The target is a 4-oxalocrotonate tautomerase-like domain-containing protein.

Target sequence: MPFANFKVPEKTLTPKQKELIVTRTTELYVELYGERARANTMVLVEEVTDGGWGIGGDVLTLAMLGEATPTEDA

Starting minibinder sequence: SELERRVRQLAFITIILSGGPDAPRAAARLLVFLSRDLARDILEDDPRLLRRVERKFDLLDRAMKRALRRDPGLNVNVEFRRLFQRIFS

Structure prediction before any mutation:
């Protein structure tokens, strides 16, 4: 059974955009594996709560994503 | 850049697949197609910026396909983020 689990930072995607992930993922599986895949494809879009996303040991926050890192000062 | 700022979150979409015999190709295709569709939604208000982003997604798509041909066992999420950040920088 195909299963796709997406992890995304919270508040970066709208409900419409999460729906796009679900529908387009299902369509791709049908294209790759045939129409039988449609009923058997499970897709989850899980949001990671602000403060819970780490990259290289550093926390990626919504503030960092919404505020471009100042490049002029560095 | 303004372009990078508007879509940088898309580099961090992470996919975990189970099932299916061709998971790496499916994952790469999903990441590129989904990110492109999401960018179209994000940039709906700025067609000029969207046109520039669309060209960058064409480059990203080709780069992901090339990487998978060279190494079918690569980590798709890591490669996607690396190529995305390089192309959209």
């Amino acid at each position: 059974m195909p299963f796709a689990n997406f992890k995304v930072p919270e508040k970066t995607l709208t409900p419409k955009q999460k729906e796009l992930i679900v529908t387009r993922t299902t369509e791709l599986y049908v294209e790759l594996y045939g129409e039988r895949a449609r009923a058997n494809t499970m897709v989850l879009v899980e949001e990671v709560t602000d403060g819970g996303w780490g990259i290289g040991g550093d926390v990626l926050t919504l503030a960092m994503l919404g505020e471009a890192t100042p490049t002029e000062d560095a | 850049s303004e372009l990078e700022r508007r879509v940088r979150q898309l580099a961090f979409i992470t996919i975990i697949l189970s099932g299916g015999p061709d998971a790496p190709r499916a994952a790469a295709r999903l990441l590129v197609f989904l990110s492109r569709d999401l960018a179209r939604d994000i940039l709906e208000d700025d067609p000029r910026l969207l046109r520039r982003v669309e060209r960058k997604f064409d480059l990203l798509d080709r780069a992901m396909k090339r990487a998978l041909r060279r190494d079918p066992g690569l980590n798709v999420n890591v490669e996607f983020r690396r190529l995305f950040q390089r192309i959209f920088s």

All structures and outcomes described here were computed, and none was measured.

The first design made two swaps, I15L and L30R, in the starting binder, which served as the parent (the best design so far). Ile15, on the binder's strand, had rested against target Phe6, and Leu30, in its second helix, against target Thr25 and Leu28. With both swaps introduced, predicted affinity fell. The variant could not be placed reliably on the target, so its contacts were unknown. A charge in a largely nonpolar contact may have been costly, as may the loss of a strand-favoring β-branched residue, but the two effects could not be separated.

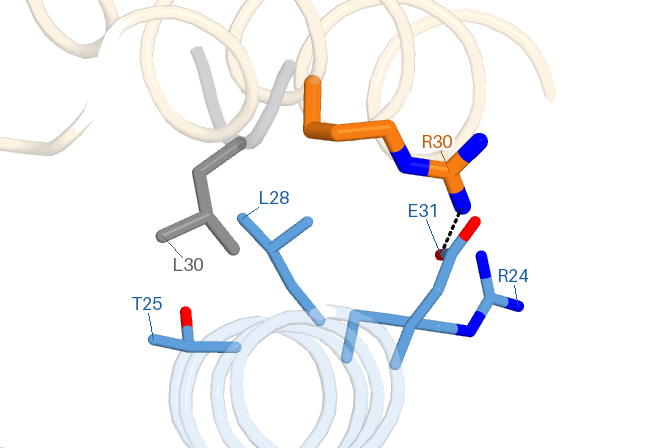
The L30R swap, with the old side chain in gray, the new one in orange, and target Arg24, Thr25, Leu28 and Glu31 in blue. Dashes in these pictures mark polar contacts in a single prediction; the description keeps to bonds found in a majority of the models.

The next design carried R8H in the binder's first helix, where Arg8 lay against target Leu65. Neither the parent nor the variant emerged as the better predicted binder, and the parent was kept. Histidine touched the same leucine, suggesting that this contact did not need arginine's length or charge.

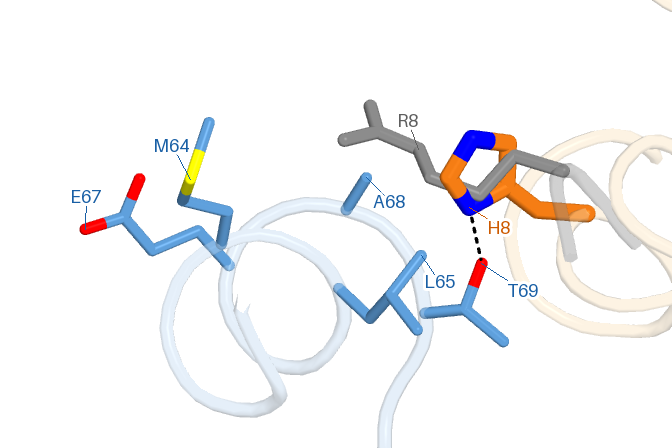
R8H with target Met64, Leu65, Glu67, Ala68 and Thr69.

The swaps I13Q and I15H were made together. Binder Ile13, in the loop before the strand, had touched target Phe6 and Val8, while Ile15 shared the Phe6 contact. The variant's computed affinity was lower than the parent's, and it was set aside. No dependable binding arrangement was found. Two polar side chains probably suited this hydrophobic patch poorly, since burying polar groups without hydrogen-bond partners is costly, though neither swap could be blamed alone.

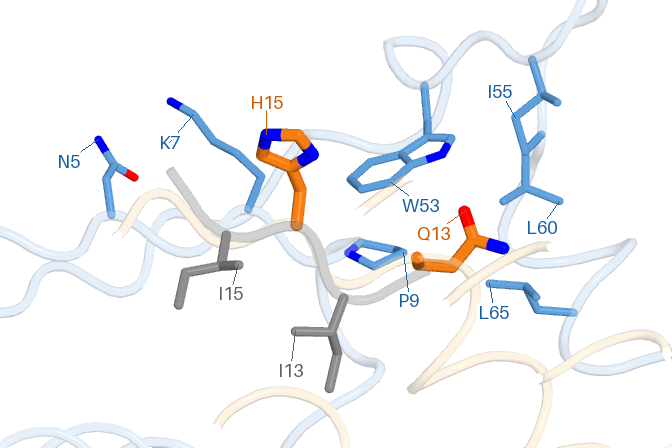
I13Q and I15H laid onto the parent's pose, with target residues including Asn5, Lys7, Pro9 and Trp53.

Another design combined I16E and L34V. Binder Ile16 had formed a backbone hydrogen bond with target Asn5 and leaned on target Lys7; Leu34, in the binder's second helix, had met target Phe6, Ile21 and Arg24. With this pair introduced, modelled affinity rose, and the variant became the parent. Glu16 kept the backbone bond and formed a salt bridge with Lys7, while Val34 retained Phe6 and Ile21 but no longer reached Arg24. Elsewhere, binder Thr14 added a hydrogen bond to the Lys7 backbone, and binder Leu30 and Leu38 reached target Tyr29 and Leu13, respectively. The charge pair may have helped, or the smaller valine may have let the helix settle closer.

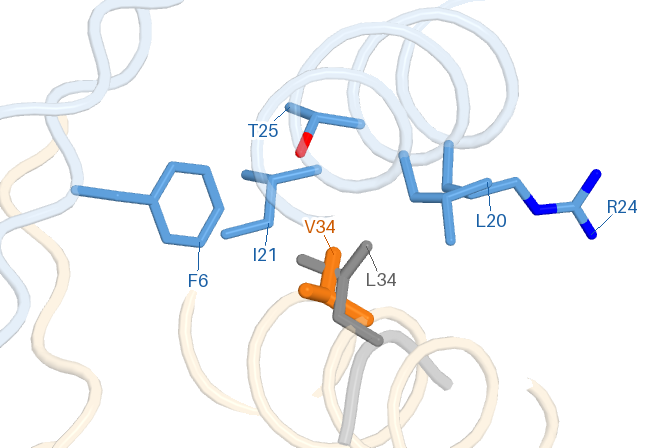
L34V among target Phe6, Leu20, Ile21, Arg24 and Thr25.

The swap E16Q then removed the charge from binder Glu16, the partner of target Lys7. Of the parent and the variant, neither was predicted to bind better, so glutamate stayed. Gln16 preserved the backbone bond to target Asn5 without the salt bridge, which implied that the charge pair contributed little.

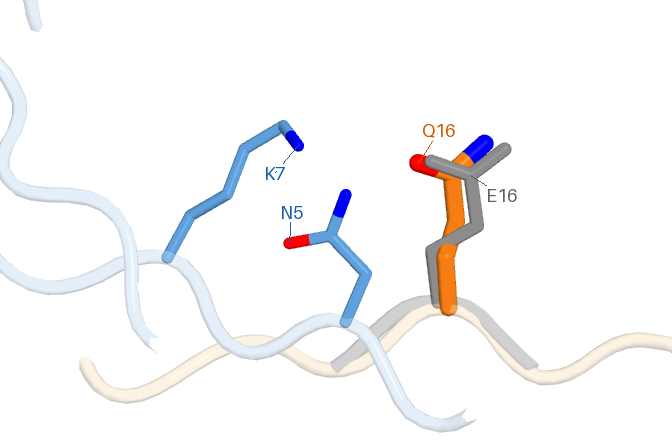
E16Q beside target Asn5 and Lys7.

In the binder's second helix, D41S replaced an aspartate that, in this parent, hydrogen-bonded to target Gln17 and touched target Leu20. The variant's expected affinity seemed about the same as the parent's, and the swap was not retained. Ser41 kept the hydrogen bond but lost the leucine contact, so a small polar group apparently sufficed.

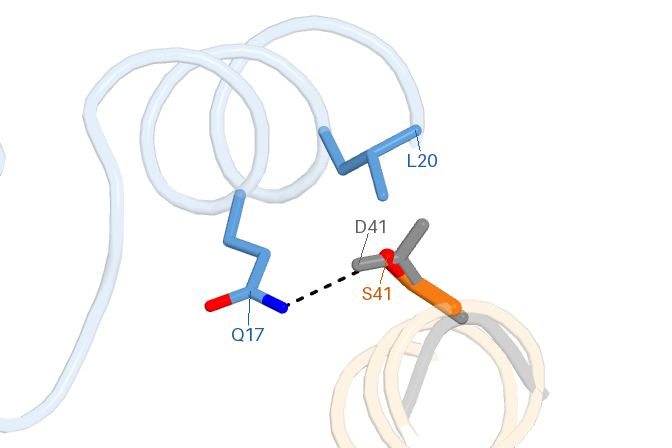
D41S beside target Gln17 and Leu20.

The swap V53I enlarged a valine in the binder's third helix that had no consistent contact with the target. With isoleucine introduced, predicted affinity held steady, and the parent stood. Ile53 likewise made no lasting contact. In the binder's first helix, Arg5 and Arg8 gained contacts with target Gly66, and Gln9 with target Leu65, without evident benefit.

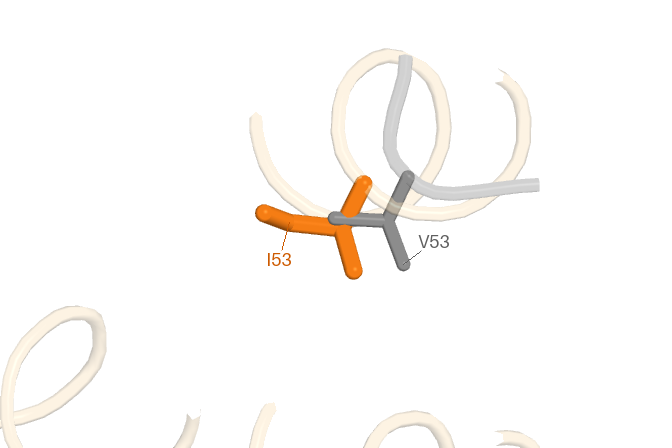
V53I, with no target residue near enough to be drawn.

With E16T, a β-branched residue replaced the binder glutamate that bonded to the backbone of target Asn5 and paired with target Lys7. Between parent and variant, the predictions favored neither, and Glu16 remained. Thr16 made only the backbone bond, another sign that the salt bridge was dispensable.

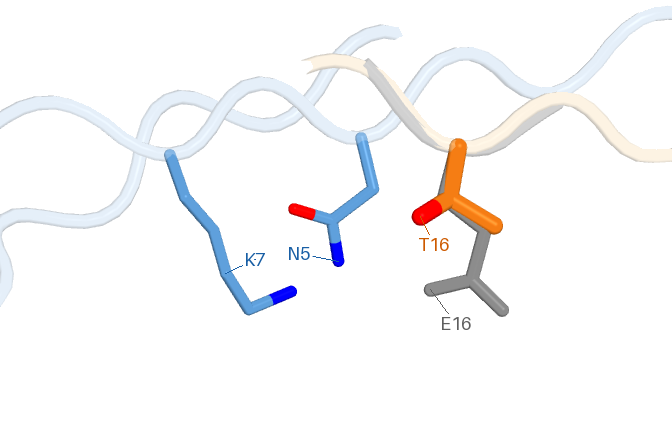
E16T beside target Asn5 and Lys7.

The swaps I13M and S18V lay at opposite ends of the binder's strand. Ile13 had contacted target Phe6 and Val8, and Ser18 had shared a backbone hydrogen bond with target Phe3. Computed affinity appeared much the same as the parent's, and neither swap was carried forward. Met13 kept both contacts, while Val18 kept the bond and also nestled against Phe3. Binder Pro21 reached target Tyr33, but binder Phe33 and Leu38 lost target Arg24 and Leu13, respectively. The gains and losses may have offset each other.

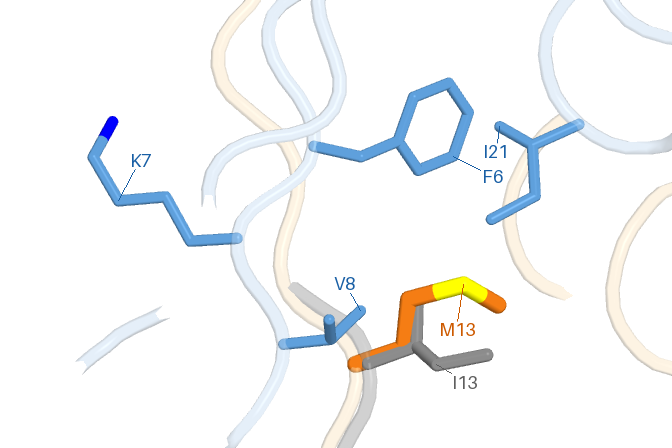
I13M with target Phe6, Lys7, Val8 and Ile21.

Next, L17V shortened a binder strand residue that had rested on target Ala4. With valine introduced, predicted affinity rose, and this design became the parent. Val17 only grazed target Phe3 and Tyr29; binder Pro21 gained a contact with target Tyr33, and binder Glu16 lost its salt bridge to target Lys7. These contacts did not clearly explain the gain. Valine's preference for β structure may have steadied the strand for pairing with the target.

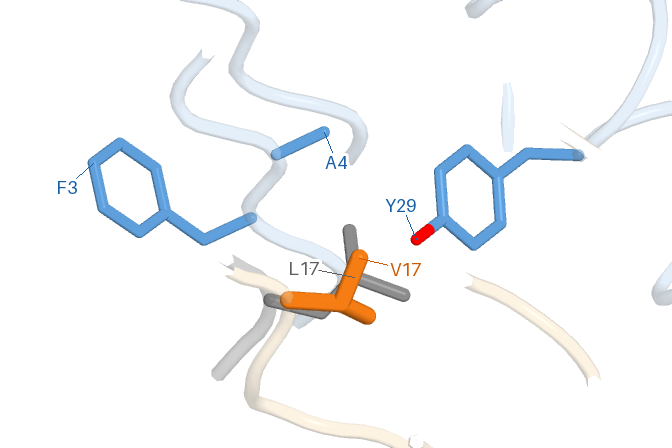
L17V with target Phe3, Ala4 and Tyr29.

The swap E16Q was made again in this new parent, where binder Glu16 had only its backbone bond to target Asn5. Of the two designs, neither was the stronger modelled binder, and the parent was retained. Gln16 made the same bond, as would be expected of an interaction between main-chain atoms.

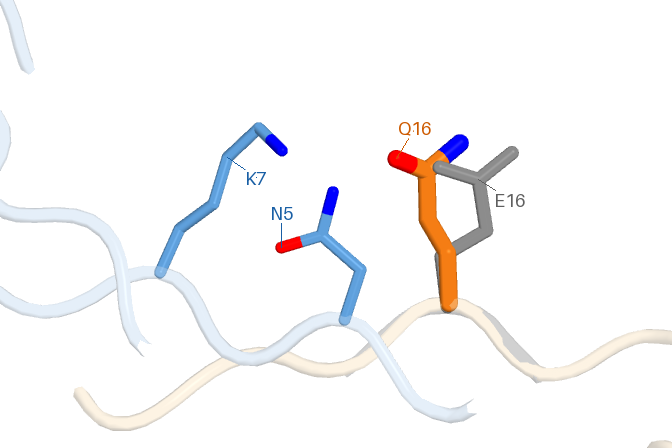
E16Q in the Val17 parent, beside target Asn5 and Lys7.

The swap I15F put an aromatic ring on the binder's strand, where Ile15 touched target Phe6. The variant's predicted affinity was far lower than the parent's, and it was dropped. Phe15 contacted target Ala4 as well as Phe6, and binder Leu30 also reached Phe6. However, binder Arg8, Leu30 and Leu38 lost target Leu65, Tyr29 and Leu13, respectively. The ring was probably too bulky, making local contacts at the expense of the fit of both helices.

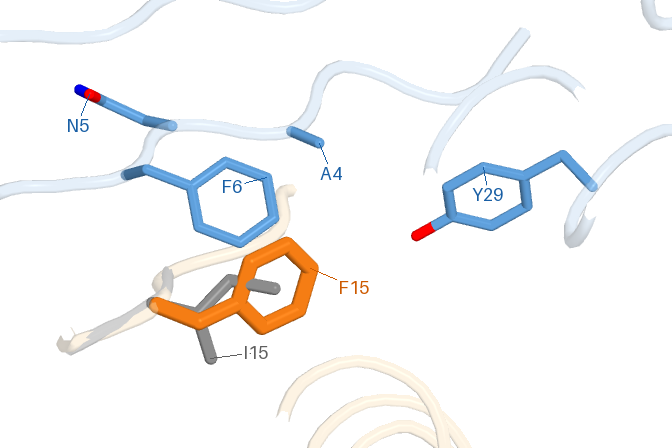
I15F with target Ala4, Asn5, Phe6 and Tyr29.

In the binder's second helix, D37E lengthened an aspartate that lay against target Arg24 and formed a salt bridge with it. With glutamate introduced, computed affinity was essentially unchanged, and Asp37 stayed. Glu37 kept both interactions, suggesting that either acid could serve, although binder Arg8 and Val78 lost touch with target Leu65 and Ile55, respectively.

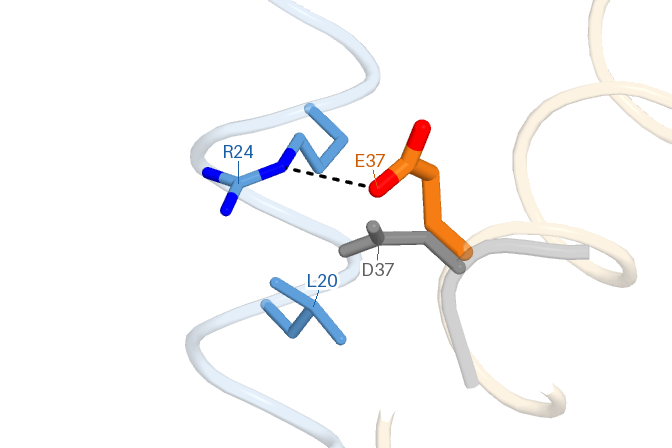
D37E beside target Leu20 and Arg24.

The swap I15V trimmed one carbon from binder Ile15, which faced target Phe6. Of the two designs, the better predicted binder was the variant, which became the parent. Val15 still touched Phe6 and gained no new partner, so the contacts alone gave no explanation. A compact β-branched residue plausibly fitted a tight space best, consistent with the large loss for phenylalanine and with the poorer double swaps containing leucine or histidine here.

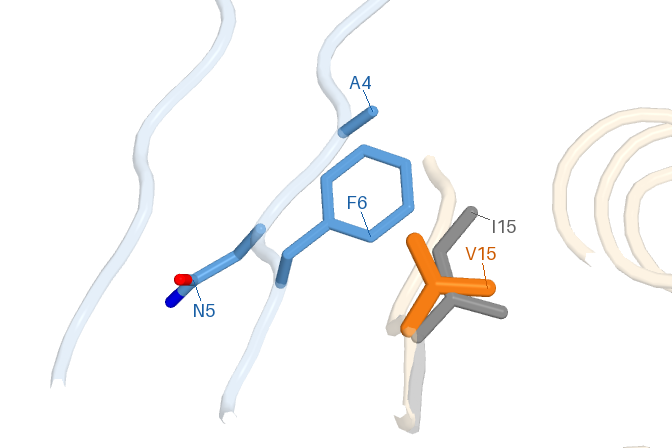
I15V with target Ala4, Asn5 and Phe6.

The swap F33A removed a ring from the binder's second helix that had lain across target Arg24 and Leu28. The variant's modelled affinity was higher than the parent's, and it was carried forward. Ala33 touched only Arg24, and neighboring binder Val34 now reached that arginine too. Removing the ring may have let the binder and target helices fit together more closely.

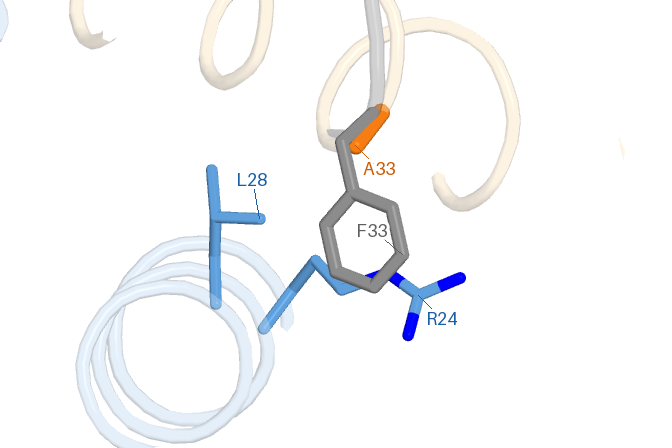
F33A beside target Arg24 and Leu28.

The swaps R6E and L30V were combined in one design. Arg6, in the binder's first helix, had no persistent target contact, whereas binder Leu30 sat against target Thr25, Leu28 and Tyr29. With both introduced, predicted affinity fell, and the parent was kept. Glu6 merely brushed target Pro70; Val30 kept Thr25 and Leu28 but exchanged Tyr29 for target Phe6. Valine's shorter reach and lower helix propensity may have been responsible, although an effect of the charge reversal could not be excluded.

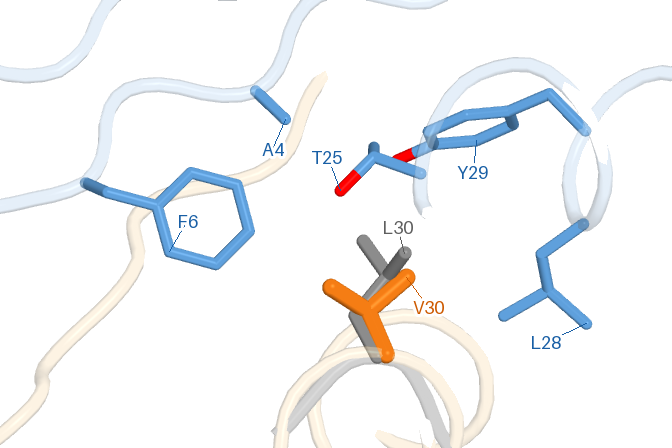
L30V among target Ala4, Phe6, Thr25, Leu28 and Tyr29.

The best design of the series carried I15V, I16E, L17V, F33A and L34V. It was predicted to bind far better than the starting design, and its interface was modelled with confidence.

Final sequence: SELERRVRQLAFITVEVSGGPDAPRAAARLLVAVSRDLARDILEDDPRLLRRVERKFDLLDRAMKRALRRDPGLNVNVEFRRLFQRIFS

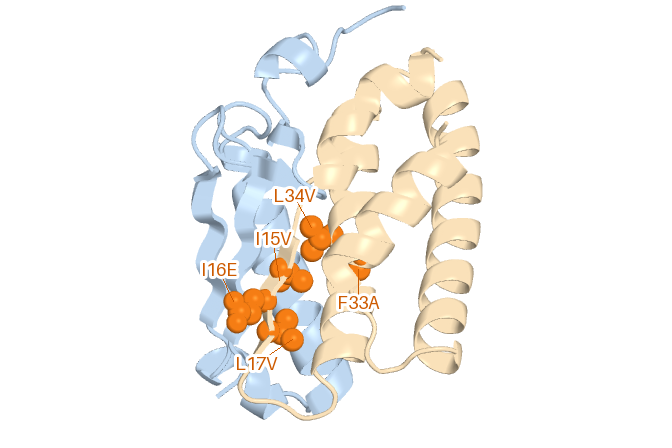
The whole final complex, with the target in pale blue, the binder in pale orange, and side chains that differ from the start as orange spheres.

For this target, the predictions favored a binder strand paired through the backbone of positions 14, 16 and 18 with target Lys7, Asn5 and Phe3. Binder positions 15 and 17, facing target Phe6 and Ala4 in the final complex, did best with small, β-branched valine, each supported by a single swap. Position 16 accepted glutamate, glutamine or threonine about equally. Just before the strand, binder Ile13 covered target Phe6 and Val8, and hydrophobic methionine was tolerated there in a double swap.

Along the binder's second helix, the favored arrangement had leucine at 30 against target Thr25, Leu28 and Tyr29, alanine at 33 beside target Arg24, and valine at 34 against target Phe6, Ile21 and Arg24, although that valine was never tested alone. Either acid at binder position 37 paired with Arg24, and aspartate or serine at 41 bonded to target Gln17. Binder Phe12 and Leu38 supplied further packing, and binder Arg29 a salt bridge to target Glu31, but none of these was varied.

The predictions weighed most clearly against aromatic bulk at binder position 15, and also disfavored it at 33. Less certainly, because the swaps came in pairs, they argued against polar residues at 13 and 15 and against arginine or valine at 30. Overall, they favored compact nonpolar side chains at the center of the interface, where a smaller residue repeatedly served better than a larger one.